# Side-chain replacements in a nanobody against molybdopterin-guanine dinucleotide biosynthesis protein A

The target is molybdopterin-guanine dinucleotide biosynthesis protein A from Nitrosomonadales, possibly a single domain of it. Its binding site combines loops with a short helical stretch and presents both hydrophobic and charged side chains.

Target sequence: MRATTNTEQNQAAGIIPWRVLKVNALPVFQLSVQFIDGTEGIVDMAAFLRRDCGIFESLRDAGMFSTAHIENGAVTWENGLDLAPDRMYDELQNAEVYVVR

Starting nanobody sequence: QVQLQESGGGLVQPGGSLRLSCAASGSTVSDYPMGWYRQAPGKQREQVATISRYGRTAYADSVKGRFTISRDNAKNTVYLQMNSLKPEDTAVYYCNAEGYGGVSGYQESWGQGTQVTVSS

Folding the sequences together gives this model.
């Protein structure tokens, strides 16, 4: 029996659809994301990171950007920055790519 | 740092209704995804209802059609309308706000809880 068939298990019982389950950092400051409800998409941060982006300036370093992982249902980097998953989820309901401004 | 205070709990008969309120201070409720959780004695805290900053809602299967989460920005308050209450809804209900994107990263704020007891 596969682990994914255990949807009755504690992990699959969550009701909040905008929890990010999986993230992969991709070239040119993009993220591939998958939400707990199966929604998938690309988050494109390149334009955002080129302009004055405040505390997110550290993500211009490709090494830091590549530390993207999941904490508390959100994309998080090693330096403690994160992205709000409910905005990301809402945008990806209407498009395959969310371009962060 | 948002501070949350629940109210509206109490003792009610099966089939009855209650409206829980979660008043916020220190910040605006529209800046946070918000939720209601509950914990019955001896059980893990479970998600009951949630509302995104954009109005998207989700509910636990056990309460769908009976409970409604809503937000009133003018009163800086989130509500949980609970109808057709059952004894299994007996629990302490907690309001929750999630913060993202700040200098300190992810943050949660919880209220103190309000007791709901459904018994004949």
């Amino acid at each position: 029996m596969r682990a994914t068939t255990n949807t009755e298990q504690n992990q699959a019982a969550g009701i909040i659809p905008w929890r990010v389950l999986k993230v992969n950092a991709l070239p040119v400051f993009q993220l591939s994301v998958q939400f707990i409800d199966g929604t998938e998409g690309i988050v494109d941060m390149a334009a955002f990171l080129r302009r004055d982006c405040g505390i997110f300036e550290s993500l211009r370093d490709a090494g830091m950007f590549s530390t993207a992982h999941i904490e508390n249902g959100a994309v998080t980097w090693e330096n403690g920055l994160d992205l709000a998953p409910d905005r990301m989820y809402d945008e990806l309901q209407n498009a395959e790519v969310y371009v962060v401004r | 740092q948002v501070q949350l205070q629940e109210s509206g709990g109490g003792l009610v008969q099966p089939g009855g209704s209650l409206r829980l309120s979660c008043a916020a201070s220190g910040s605006t409720v529209s800046d946070y995804p918000m939720g209601w959780y509950r914990q019955a004695p001896g059980k893990q805290r479970e998600q009951v209802a949630t509302i995104s900053r954009y109005g998207r809602t989700a509910y636990a299967d056990s309460v769908k059609g009976r409970f409604t989460i809503s937000r009133d920005n003018a009163k800086n308050t989130v509500y949980l309308q609970m109808n057709s209450l059952k004894p299994e809804d007996t629990a302490v209900y907690y309001c929750n706000a999630e913060g993202y994107g700040g200098v300190s990263g992810y943050q949660e704020s919880w209220g103190q809880g309000t007791q709901v007891t459904v018994s004949s």

All structures and binding changes here are computed predictions, not measurements. Numbering runs sequentially along each chain, not by an antibody scheme.

In the starting model, the nanobody's framework and second binding loop (CDR2) cover target Ile15 to Trp18 and the helix around Asp86 to Asp90. Its third loop (CDR3) meets target Arg19, Asn72, Ala74 and the stretch around Asp82. Each variant makes one replacement in the best design so far and is compared with it.

## Glu98 to Asn

According to the prediction, replacing Glu98 with Asn in CDR3 makes the binder worse at holding the target. Glu98 forms a salt bridge with target Arg19, which the shorter, neutral Asn cannot reproduce. The lost charge is a plausible cause, although the variant has no reliable pose to confirm it. Glu98 stays.

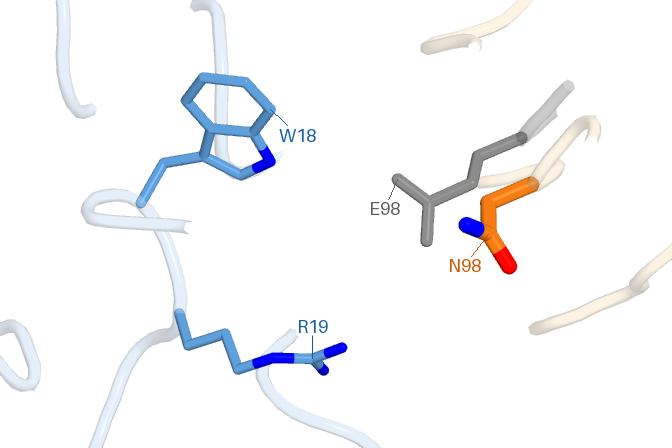
Glu98 to Asn near target Trp18 and Arg19, with the old side chain gray, the new one orange and target residues blue. In every panel, a dashed line is a polar contact in that particular model; the text counts only contacts that most of the models share.

## Gly102 to Leu

With Leu in place of Gly102 in CDR3, affinity probably sinks below that of the starting design. The glycine only grazes target Ile55. The variant cannot be placed on the target with confidence, so contacts offer no explanation. Gly102 is retained.

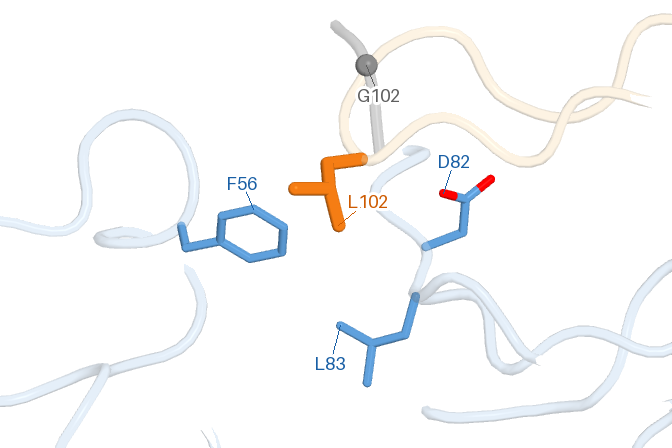
Gly102 to Leu, with target Phe56, Asp82 and Leu83.

## Ala58 to Asn

After Ala58 in CDR2 becomes Asn, the binder is expected to hold the target more loosely. Alanine's methyl group rests against target Pro17, a nonpolar contact that may suit a larger, polar amide poorly. The variant's pose is too uncertain to check this, and Ala58 remains.

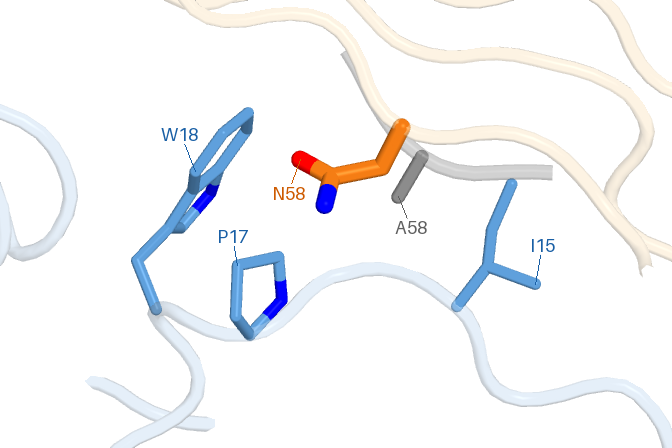
Ala58 to Asn, with target Ile15, Pro17 and Trp18.

## Arg53 to Ser

The prediction is that Arg53 to Ser, in CDR2, makes the binder better at holding the target. Arg53 has a salt bridge and a backbone hydrogen bond to target Asp86. Serine keeps the backbone bond and trades the salt bridge for hydrogen bonds to target Asp86 and Arg87. Binder Tyr54 also gains packing and a hydrogen bond with target Glu91, while binder Gln47 loses its bond to the backbone of target Ile15.

A small hydroxyl group may fit these oppositely charged neighbours better than a long cation, which attracts one but repels the other. Ser53 is carried forward.

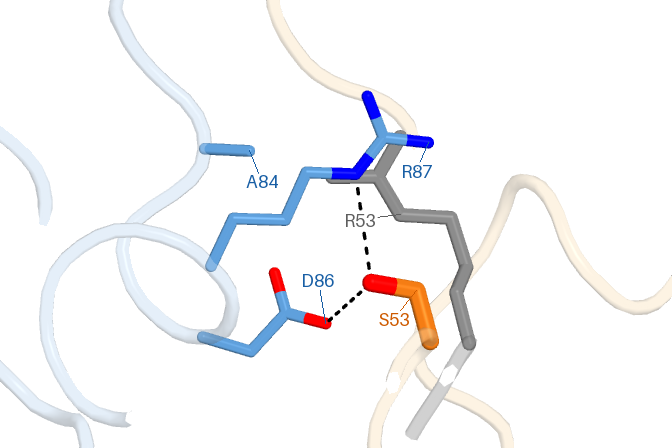
Arg53 to Ser, with target Ala84, Asp86 and Arg87.

## Gly101 to Leu

The affinity of the Gly101 to Leu variant probably falls below that of the best design so far. Gly101, in CDR3, hydrogen bonds through its backbone to target Asp82. Leucine only brushes that residue, and binder Tyr100 stops packing against target Leu83. A side chain here may keep the loop from settling close to the target. The replacement is dropped.

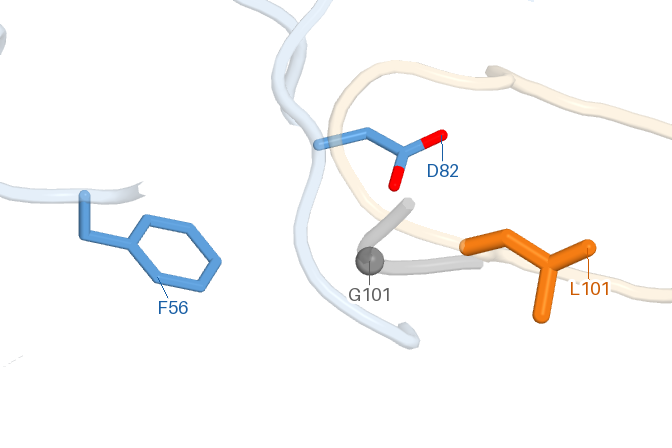
Gly101 to Leu, with target Phe56 and Asp82.

## Gly102 to Ala

After Gly102 becomes Ala, the modelled binder holds on far more loosely than the best design so far. The glycine lies lightly against target Ile55, Leu81 and Asp82, whereas the variant yields no dependable pose. These faint contacts do not account for so large a loss from one added methyl group. Gly102 stays.

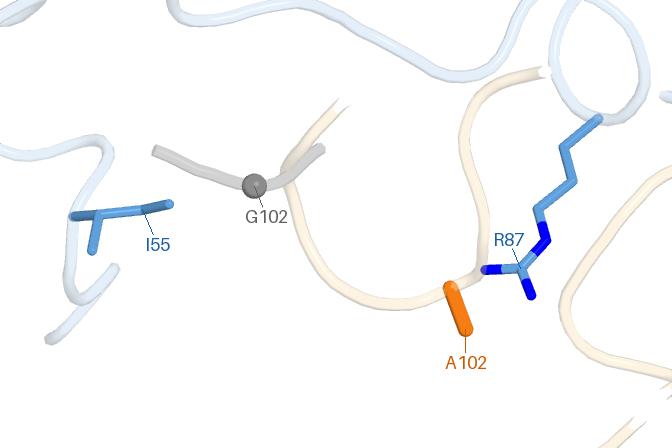
Gly102 to Ala, with the variant laid onto the earlier design's pose beside target Ile55 and Arg87.

## Gly99 to Arg

According to the prediction, Gly99 to Arg in CDR3 improves the binder's hold. Neither residue makes a persistent contact with the target, so the contacts leave the gain unexplained. An indirect effect on loop shape or overall charge is possible. Arg99 joins Ser53 in the best design so far.

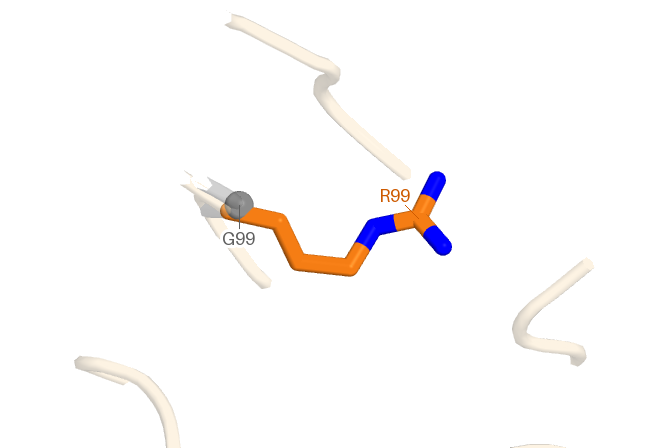
Gly99 to Arg, with no target residue close enough to be drawn.

## Gly105 to Asn

Replacing Gly105 with Asn in CDR3 probably takes affinity below that of the best design so far. Both residues merely skim target Gly80 and Asp82, so the amide finds no firm partner. Elsewhere, target Arg87 gains a hydrogen bond from binder Tyr54 and loses its backbone bond with binder Asp31. The loop may prefer glycine's flexibility here, and Gly105 is kept.

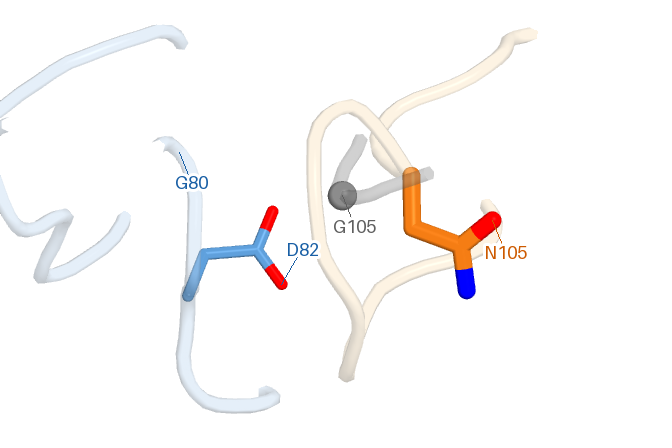
Gly105 to Asn, with target Gly80 and Asp82.

## Gly102 to Leu, revisited

After Gly102 to Leu is made in the design carrying Ser53 and Arg99, the binder is predicted to hold on about as tightly as before. Leucine has the same marginal contacts as glycine, with target Ile55, Leu81 and Asp82. Its earlier predicted penalty may therefore depend on the surrounding sequence. Since the smaller Ala fares much worse, bulk alone cannot explain this position. The replacement is not adopted.

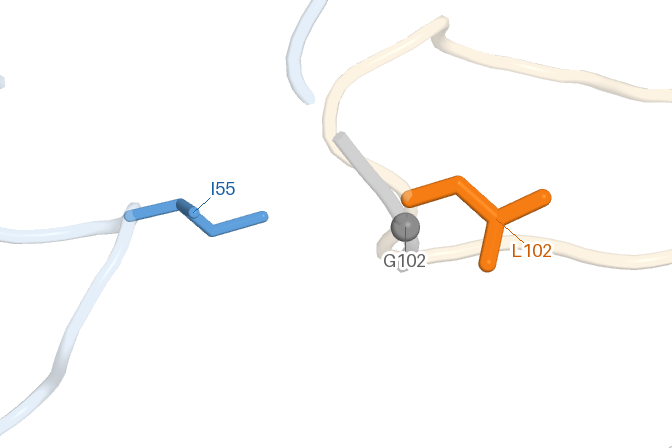
Gly102 to Leu, with target Ile55.

## Gly105 to Tyr

The model indicates that Gly105 to Tyr makes the binder worse at holding the target. Despite its size, tyrosine only grazes target Gly80 and Asp82, as glycine does, and binder Tyr100 loses its packing on target Leu83. As with Asn, the side chain adds no firm contact and may disturb the loop. Gly105 remains.

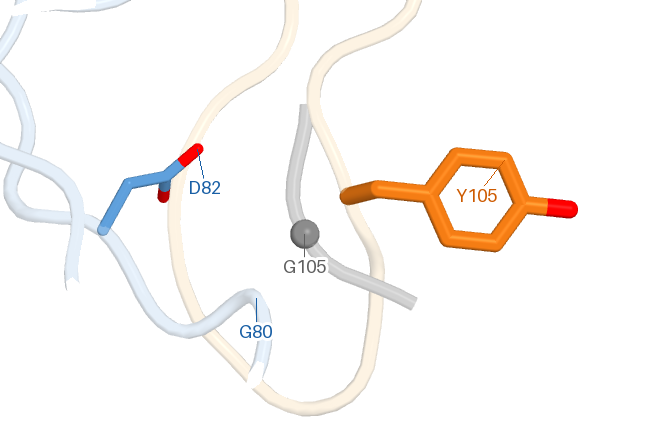
Gly105 to Tyr, with target Gly80 and Asp82.

## Gly101 to Pro

The Gly101 to Pro variant's affinity probably sinks far below that of the best design so far. Proline has no backbone NH to donate, and the hydrogen bond to target Asp82 shifts to binder Gly102. Binder Tyr100 loses its packing on target Leu83, binder Arg56 its packing on target Trp18, and binder Asp31 its bond to target Arg87. The rigid ring may displace the loop enough to unsettle the wider interface. Gly101 is retained.

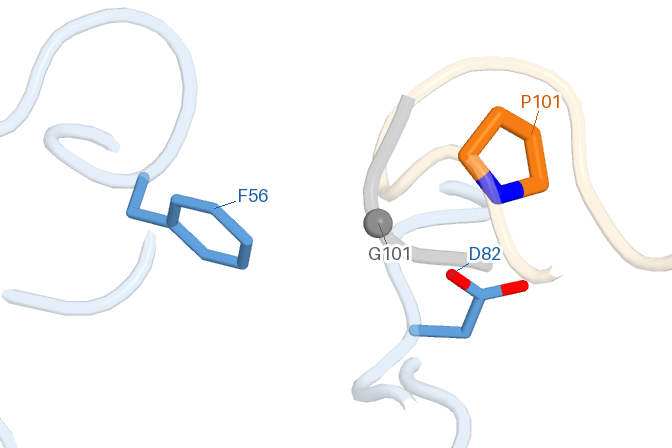
Gly101 to Pro, with target Phe56 and Asp82.

## Tyr106 to Ser

Once Tyr106 in CDR3 becomes Ser, the binder is expected to hold on more loosely than the best design so far. The backbone hydrogen bond to target Asp82 survives, but the packing against target Asn72 is lost. Binder Gly105 gains a backbone bond to target Gly80, and binder Arg56 packs against target Asp90. These additions apparently cannot make up for the broad aromatic ring, so Tyr106 stays.

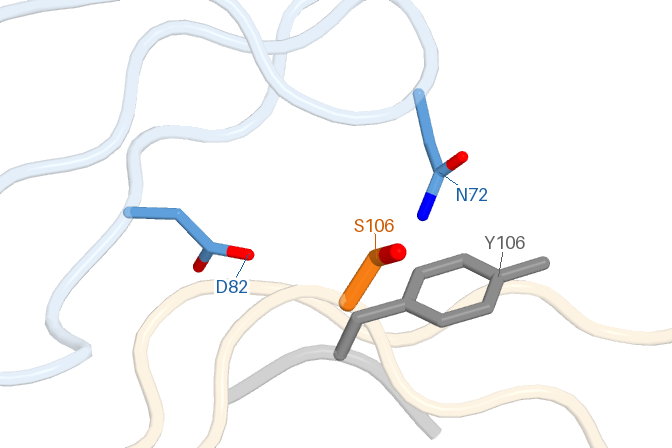
Tyr106 to Ser, with target Asn72 and Asp82.

## Gly101 to Lys

According to the prediction, Gly101 to Lys makes the binder far worse at holding the target. Although lysine could in principle pair with target Asp82, it makes only glancing contact, and the backbone hydrogen bond disappears. Binder Asp31, Arg56 and Tyr100 lose the same contacts as with proline. Hydrophobic, cyclic and charged residues all break the bond at position 101, suggesting that it depends on glycine's small size or backbone freedom. Gly101 is kept.

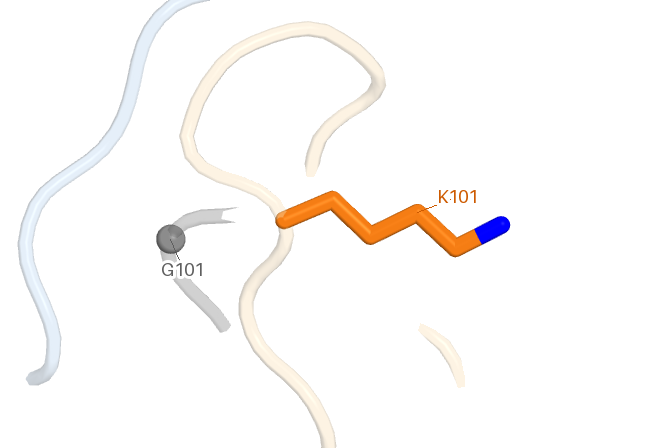
Gly101 to Lys, with the old binder laid onto the new pose and no target residue close enough to be drawn.

## Asp31 to Ser

With Ser replacing Asp31 in the first binding loop (CDR1), affinity probably stays level with that of the best design so far. Asp31 makes a backbone hydrogen bond to target Arg87, while serine has no lasting contact. That bond thus seems dispensable, and its loss is unlikely to explain the setbacks in other variants. Asp31 remains.

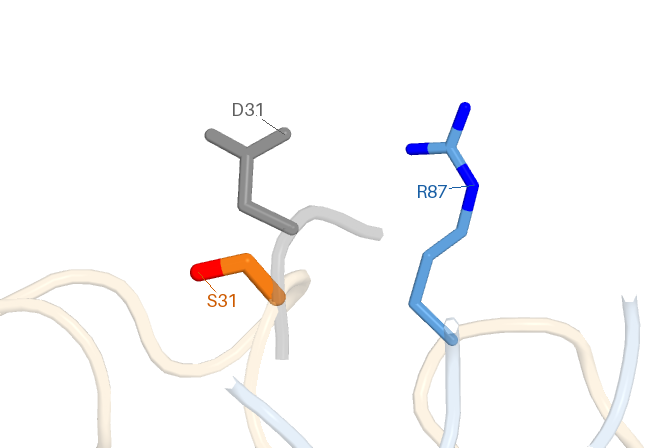
Asp31 to Ser, with target Arg87.

## Glu98 to Ile

After Glu98 becomes Ile, the computed hold is far looser than that of the best design so far. The salt bridge to target Arg19 is gone, and isoleucine makes no stable contact in its place. Binder Tyr100 also loses its hydrogen bond to Arg19, and binder Asp31 its bond to target Arg87. Together with the Asn variant, this suggests that the site needs a negative charge to engage Arg19. Glu98 stays.

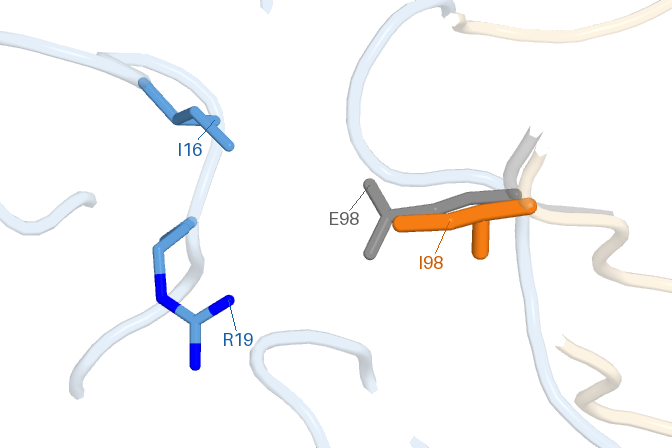
Glu98 to Ile, with target Ile16 and Arg19.

## Tyr54 to Arg

Tyr54 to Arg, in CDR2, is predicted to make the binder better at holding the target. Arginine keeps tyrosine's packing against target Arg87 and Asp90 and adds a salt bridge to target Glu91. It also brings its positive charge close to that of target Arg87, while binder Asp31 loses its bond to Arg87 and binder Arg56 its packing on target Trp18. Pairing with the acidic part of the helix appears to outweigh these costs. Arg54 is carried forward.

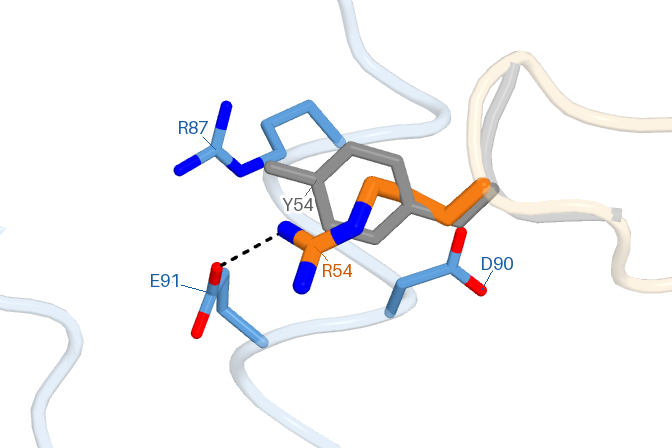
Tyr54 to Arg, with target Arg87, Asp90 and Glu91.

## The final design

The best design overall combines Arg53 to Ser, Gly99 to Arg and Tyr54 to Arg. It is predicted to bind far better than the starting nanobody, with moderate confidence in the modelled interface.

Final sequence: QVQLQESGGGLVQPGGSLRLSCAASGSTVSDYPMGWYRQAPGKQREQVATISSRGRTAYADSVKGRFTISRDNAKNTVYLQMNSLKPEDTAVYYCNAERYGGVSGYQESWGQGTQVTVSS

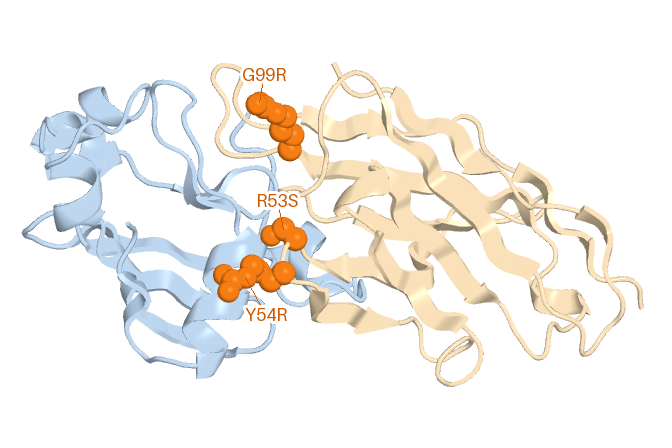
The whole final complex, with the target pale blue, the binder pale orange and side chains that differ from the start shown as orange spheres.

## What the predictions favor

Along the target helix, the predictions favor a small polar residue at binder position 53, hydrogen bonding to target Asp86, and a long cation at 54, reaching target Glu91. Binder Arg56 pairs with target Asp90, while binder Pro33, Gln47, Thr50 and Ser52 cover the hydrophobic patch of target Ile15, Ile16 and Trp18, although none of these is tested by replacement. Beside target Pro17, Ala is preferred to Asn at binder position 58.

In CDR3, they favor an acid at 98 for target Arg19, glycine at 101 for the backbone bond to target Asp82, and an aromatic ring at 106 against target Asn72. Binder Tyr100, also untested, bonds to target Arg19 and packs along target Asp82 to Pro85. Arg is favored at 99 for reasons the contacts do not reveal.

The changes to avoid, on these predictions, are removing the charge at binder position 98, shrinking Tyr106, and adding side chains at 101 or 105. Position 102 responds inconsistently, and neither replacement there improves on glycine.